Designing a minibinder against an Asanoa acetyltransferase

A tryptophan on an exposed β-strand is the landmark of this site on a GNAT-family acetyltransferase from Asanoa. Helices flank the strand, and a 79-residue minibinder lies along it. All structures here are generated by a model, and all effects on binding are predicted from them, not measured.

Target: MLALSDVLGGERAAFYRRRMKHQGTVRTAWEGNDLVGVVYVTWEPALEASVRENLPGVPLVHKLHVVPQCRGRGWGAELVRDAENLEEVQLAGTLAAGVDLDNEAAVGFWERLGYREWEYGVVETVKELDKPDGTLEIVPDKCRIFSKVFDSASRA

Starting binder: MEFDFDELLEILAKMAEAAYNGDEEKFEELFEKLAEYLKEGSSGYMQVTIINKKYKFVVRYDNENGELYAAIEERKRKR

The predicted pose of the binder on its target:
């Protein structure tokens, strides 16, 4: 089994190591013994005030990734669909994700899954940079918010 | 509190395979190993799921009540 940093890259591996001990769930996709995709879903309040205000109690998707050699096989959609079926997401009735500015491929991906960009514009956020000396730097960033509404109250 | 995520994922993947194959002896061995590993790491909470074409295998750990939960669900894939 390949080391996590070889599969995901050092920064993404570090992100997931930190999240293994937080309130949320790590979902992993596999082909045989090969890790091919990851996603983190959390129920903690959003760090961004506008997200907390306009999407209160909405679970958030972070760091969805499928290894390059396995793209085009539906794993990204599988991981999102798996996240959508989480009990916490169904109870909230909505799932949201942040998308980097100028990342039109990601926009297309989310739109094909029924997600729509929210009406409140670009959000100021932060990103975590793992520095070569092992310390964590928090720097300003911006993102677009996409969400999908479900009717979790129907026949549950 | 830091622990080896690569080792954790390896344990979980082997547990999932044992559960899927009905290898109860191997599953119990790995379950005990995982329990010791998580108690040593002082983790407060963990939830990790293994998803492949055949099954979903979930592990959840909550240190406050000392509960370690594992379950497997076989999948039916549609085209």
């Amino acid at each position: 089994m390949l080391a996590l940093s070889d599969v995901l890259g050092g920064e993404r591996a570090a992100f997931y190591r930190r999240r293994m001990k937080h309130q949320g769930t790590v979902r992993t996709a596999w082909e045989g013994n090969d890790l091919v995709g990851v996603v983190y879903v959390t129920w903690e309040p959003a760090l961004e005030a506008s997200v907390r205000e306009n999407l209160p109690g909405v679970p958030l998707v972070h760091k969805l990734h499928v290894v390059p050699q396995c793209r085009g096989r539906g794993w990204g959609a599988e991981l999102v669909r798996d996240a959508e079926n989480l009990e916490e997401v169904q109870l909230a009735g909505t799932l949201a994700a942040g998308v980097d500015l100028d990342n039109e491929a990601a926009v297309g991906f989310w739109e094909r899954l029924g997600y729509r960009e929210w009406e409140y514009g670009v959000v100021e956020t932060v990103k975590e940079l793992d520095k070569p000396d092992g310390t964590l730097e928090i720097v300003p960033d911006k993102c677009r918010i996409f969400s999908k509404v479900f009717d979790s109250a129907s026949r549950a | 509190m830091e622990f080896d995520f690569d080792e954790l994922l390896e344990i979980l993947a082997k547990m999932a395979e044992a559960a899927y194959n009905g290898d109860e002896e191997k599953f119990e061995e790995l379950f005990e190993k995982l329990a010791e590993y998580l108690k040593e790491g002082s983790s407060g909470y963990m939830q990790v799921t293994i998803i492949n074409k055949k099954y979903k295998f979930v592990v959840r750990y909550d240190n406050e009540n000392g509960e370690l939960y594992a379950a497997i669900e076989e999948r039916k894939r549609k085209r």

The binder's first strand pairs with target V26, T28 and W30, that tryptophan. From its first helix, F5 nestles among target L4, Y16, R17 and M20. Each trial mutates the reference, meaning the best binder so far. Residues belong to the binder unless marked as the target's.

Trial 1 makes I51G and R77D, and the variant is probably a far weaker binder than the starting reference. No reliable pose emerges. I51 had paired with the target strand and rested against target D82, while loop residue R77 had no lasting contact. Glycine may loosen the strand, though the mutations are not tested separately.

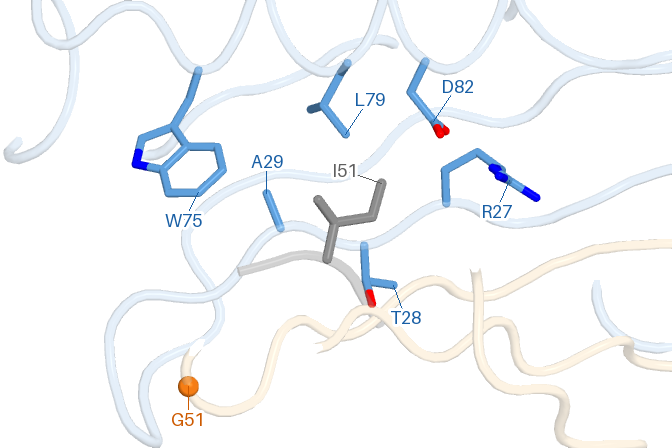
I51G on the earlier pose near target T28, W75 and D82, with the old side chain gray, the new orange and the target blue. In every panel, a dashed line is a polar contact in that particular model; the text goes by what most predictions agree on, which may be fewer bonds.

Trial 2 makes Q47H, K53R and V58D, and computed affinity improves. H47 keeps the strand pairing and adds a hydrogen bond to target R27, with which D58, on the second strand, forms a salt bridge. Where K53 only grazed target W75, R53 lies against it and bonds to target E31 and the backbone of target R73. Complementary charges plausibly help, and all three mutations enter the reference.

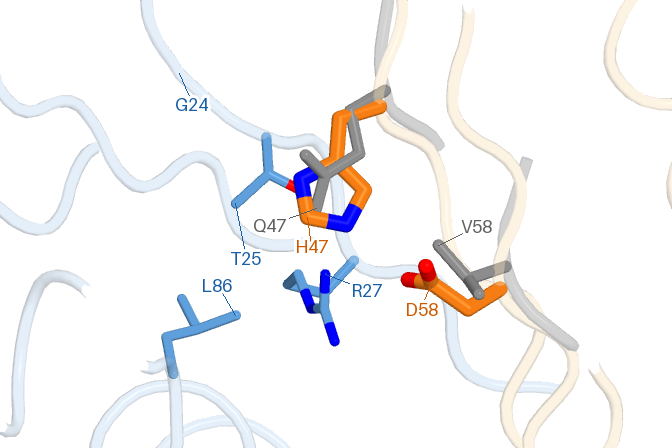
Q47H and V58D beside target T25 and R27.

Trial 3 makes F3L, S42F and V48F, which are predicted to impair binding. Loop residue F42 gains contact with target K21, but positions 3 and 48 both leave target M20, with F48 lying against target V26 and T28 instead. F5 also loses target Y16. Uncovering the greasy methionine may be the cost.

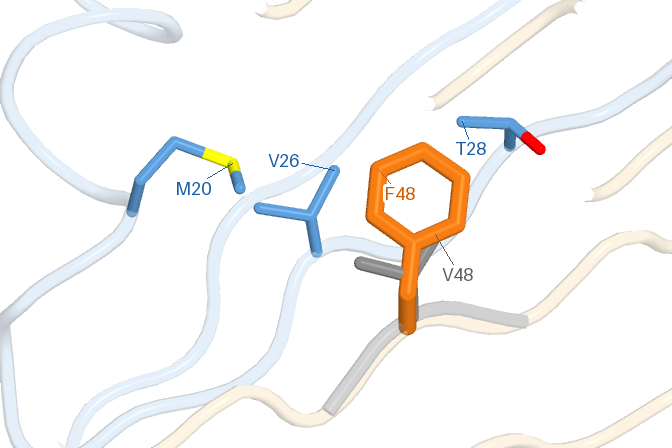
V48F near target M20, V26 and T28.

Trial 4 makes E10T and T49V, probably giving an equally good binder, so the reference stays. Helix position 10 gives up target M1. V49 keeps the strand pairing but lacks a hydroxyl to bond with target R27, and H47 and D58 lose their bonds to that arginine too. The contacts do not explain why this costs so little.

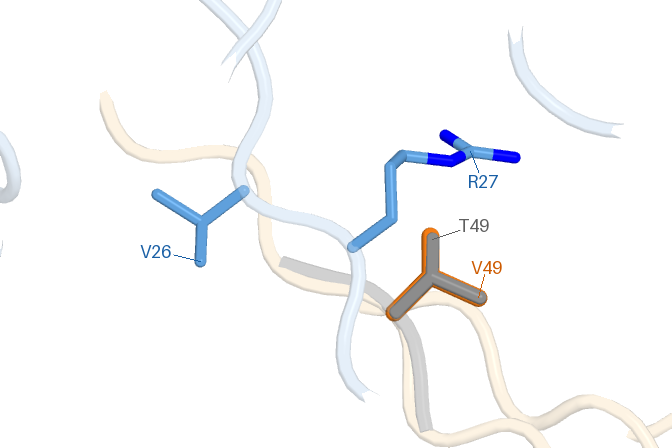
T49V beside target V26 and R27.

Trial 5 makes F5E, N52L and R53V, and computed affinity falls sharply, with no dependable pose. A charge replaces the ring in a largely hydrophobic pocket, the loop residue beside target W30 changes, and valine cannot make R53's salt bridge. Any of these could be responsible.

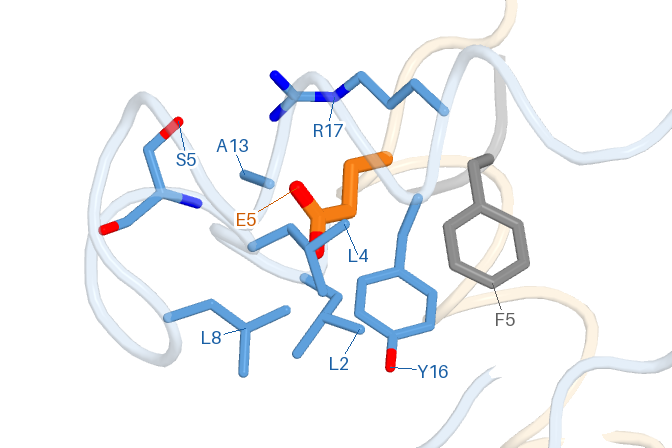
F5E on the earlier pose, near target L4, Y16 and R17.

Trial 6 makes F5G and R53L, which are predicted to impair binding severely. The pose is again unresolved. Glycine leaves nothing to fill F5's pocket and favors helices poorly, while leucine cannot pair with target E31.

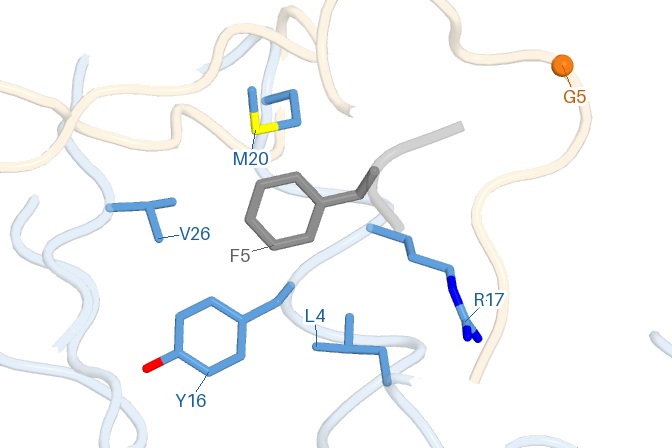
F5G on the earlier pose, near target L4, Y16, R17 and M20.

Trial 7 makes S43F and I51L, and the variant is probably stronger than the reference. The loop serine hardly reached target K21, whereas F43 covers it and target M20, suggesting useful hydrophobic burial. L51 keeps the strand pairing and trades target D82 for target W75. Both are carried forward, although D6 loses its salt bridge to target R17.

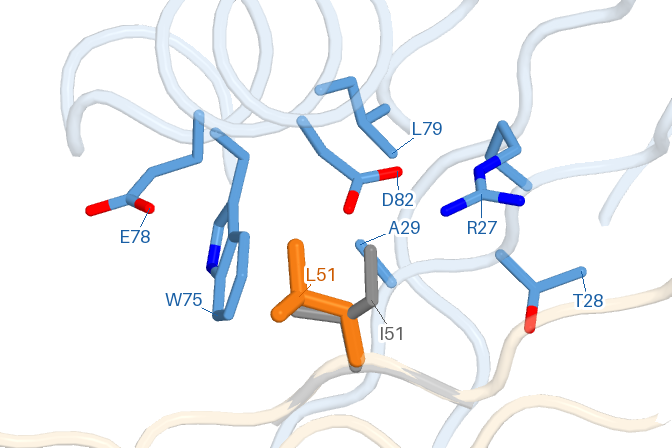
I51L near target T28, W75 and D82.

Trial 8 makes A13L and T49A, and modelled affinity rises. L13 meets target W30 as the alanine did, perhaps covering more of the ring. A49 drops the side-chain hydrogen bond to target R27 but keeps the backbone bonds. Elsewhere, Y45 bonds to target W43, and L51 returns from target W75 to D82. Both mutations join the reference.

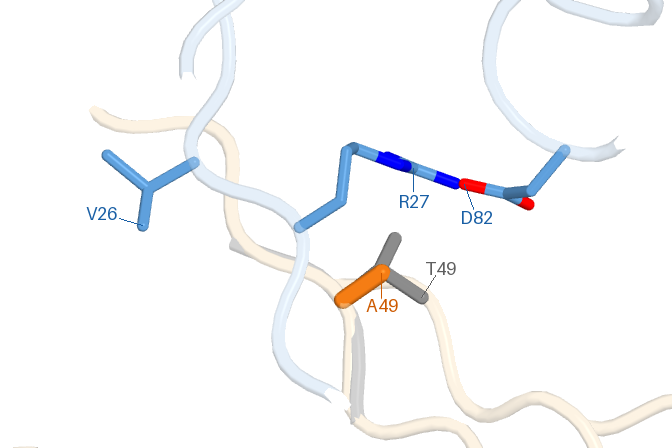
T49A near target V26, R27 and D82.

Trial 9 makes A49W and R53W, which are predicted to damage binding badly. No convincing pose remains. Tryptophan may be too large where alanine sat against target R27, and at position 53 it removes the charge that met target E31.

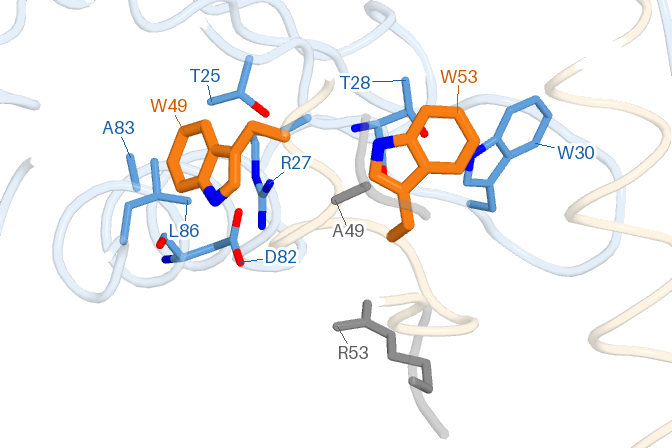
A49W and R53W on the earlier pose, near target R27, W30 and D82.

Trial 10 makes L9Y and R53Q, probably giving a far weaker binder. Helix residue L9 had touched target M1, L4 and T28, whereas Y9 reaches target W30 and the backbone of target G32. Q53 still lies on target W75 but loses target E31 and R73, hinting that packing alone is not enough there.

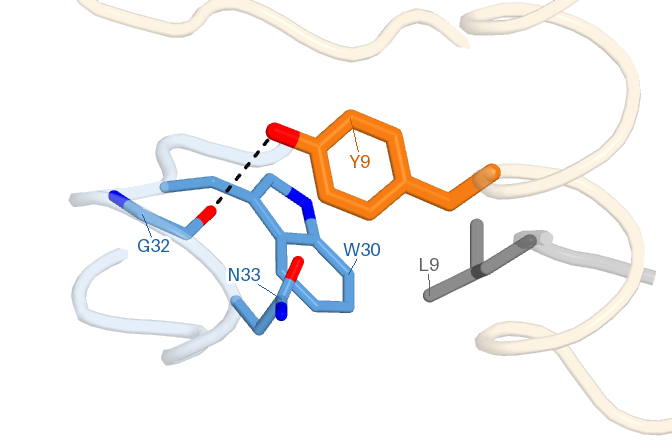
L9Y near target W30 and G32, with the old binder laid onto the new pose.

Trial 11 makes E2K, L8M and N52F, and computed affinity declines. M8 retains contact with target M20, and F52 adds target G32 to its contact with target W30. The charge reversal, however, removes E2's salt bridge to target R17, and F3 leaves that arginine too. A loosened N-terminus may outweigh the added packing.

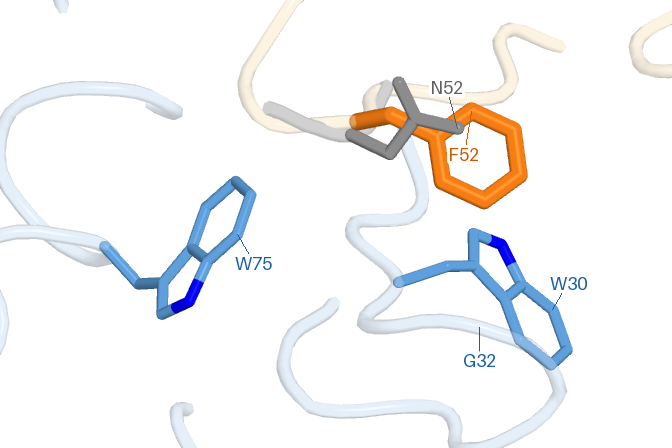
N52F beside target W30 and G32.

Trial 12 makes F5D and L13V, which are predicted to weaken binding. D5 forms a salt bridge with target R17 but abandons target Y16 and M20, while V13 still touches target W30. An ion pair seems a poor substitute for a buried ring.

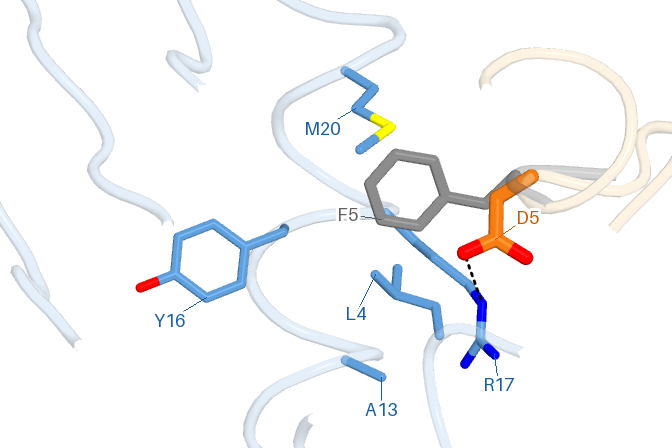
F5D among target L4, Y16, R17 and M20.

Trial 13 makes E2D and L51F, and the variant probably binds as well as the reference, which stays. D2 preserves the salt bridge to target R17. F51 spreads onto target A29, W75, E78 and L79, but N52 loses target W30, so the gains may be offset.

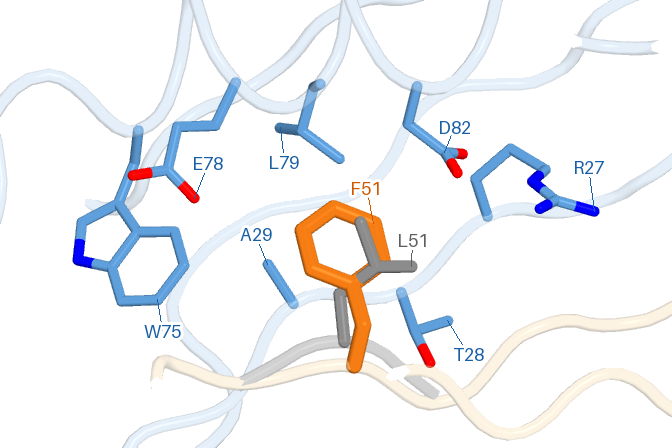
L51F among target A29, W75, E78 and L79.

Trial 14 makes F3Y and F5N, and modelled affinity drops. Both phenylalanines had lain against target R17 and M20, and neither replacement holds a lasting contact. D6 regains its salt bridge to target R17, but polar groups appear ill suited to these packing positions.

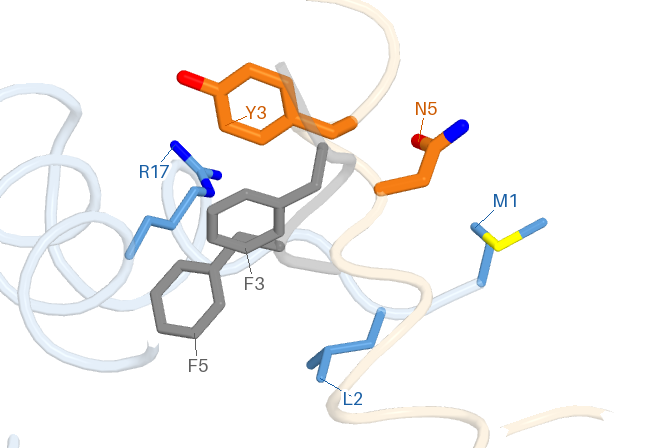
F3Y and F5N near target M1, L2 and R17, with the old binder laid onto the new pose.

Trial 15 makes E2I, H47T and N52Y, which are predicted to impair binding greatly. I2 cannot pair with target R17. T47 keeps its hydrogen bonds to target T25 and V26 but loses target R27, and Y52 shifts from target W30 to G32. The damage may be cumulative across the interface.

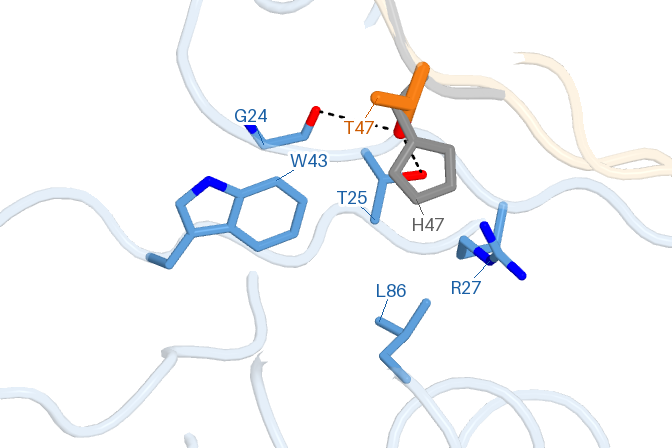
H47T beside target T25 and R27.

Trial 16 makes L9D and N52H, probably giving a much weaker binder. The pose shifts as D9 exchanges the leucine's packing for a salt bridge with target R12 and contact with target W30. H52 adds a bond to the backbone of target G32, but F3 loses target M20. A charge at position 9 may pull the helix out of place.

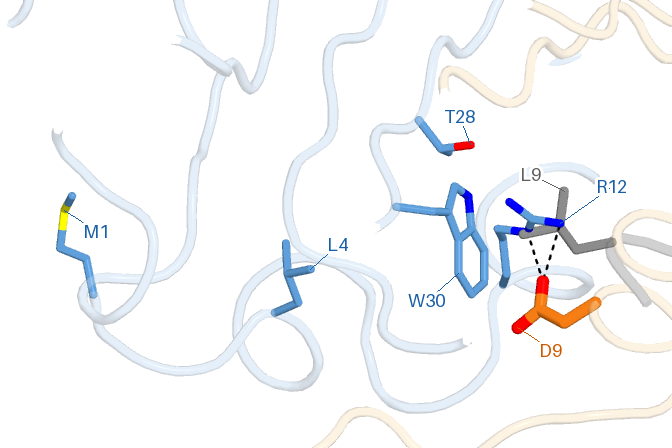
L9D near target L4, R12, T28 and W30.

Trial 17 makes F43D and L51W, and computed affinity falls steeply. D43 loses the ring's contact with target K21 and forms no salt bridge in return. W51 touches much the same surface as the tolerated F51, so the lost loop packing is a likely culprit, though tryptophan's bulk may contribute.

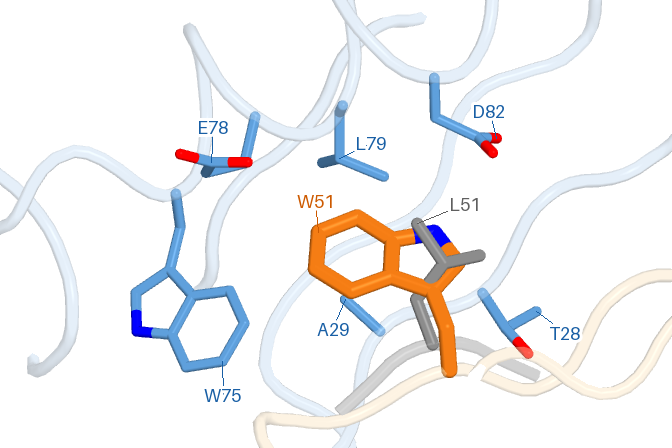
L51W among target A29, W75, L79 and D82.

Trial 18 makes L9F and L51M, which are predicted to leave binding about unchanged, so neither is kept. F9 retains the leucine's partners and adds target M20 and W30. M51 keeps the strand pairing and adds target A29 and E78. Both positions seem to accept other hydrophobic side chains without clear benefit.

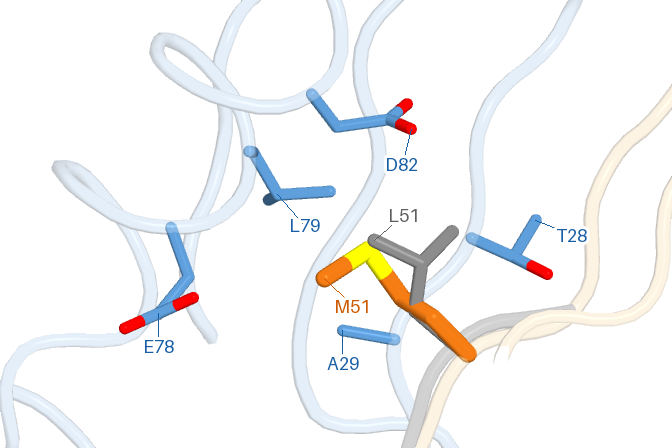
L51M near target A29, E78 and D82.

The best design is the reference from trial 8, carrying A13L, S43F, Q47H, T49A, I51L, K53R and V58D. It is predicted to bind far better than the start, with a confidently modelled interface.

Final binder: MEFDFDELLEILLKMAEAAYNGDEEKFEELFEKLAEYLKEGSFGYMHVAILNRKYKFDVRYDNENGELYAAIEERKRKR

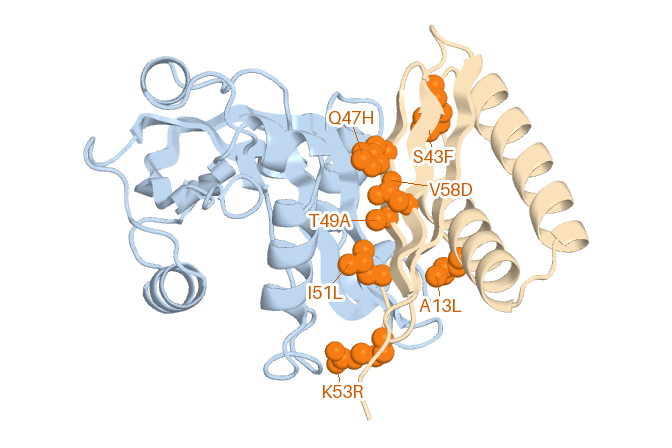
The final complex, with the target pale blue, the binder pale orange and the side chains that differ from the start as orange spheres.

The predictions favor a binder whose positions 47, 49 and 51 pair through the backbone with target V26, T28 and W30. Histidine suits 47, a small side chain suits 49, and leucine, methionine or phenylalanine suits 51. They also favor hydrophobic cover on both sides of that strand: F3, F5 and V48 around target M20, F43 on target K21, leucine or phenylalanine at 9 against target L4, and L13 on target W30.

Around this core, the favored charges are an acid at 2 for target R17, D58 for target R27, and R53 for target E31 and W75. Mutations were always tested in groups, so each preference is an inference. The predictions argue against polar residues at 3, 5, 9 and 43, glycine at 5 or 51, tryptophan at 49 or 51, and replacing N52 or R53. Extra contacts alone do not reliably improve predicted binding, especially when they displace existing hydrophobic packing.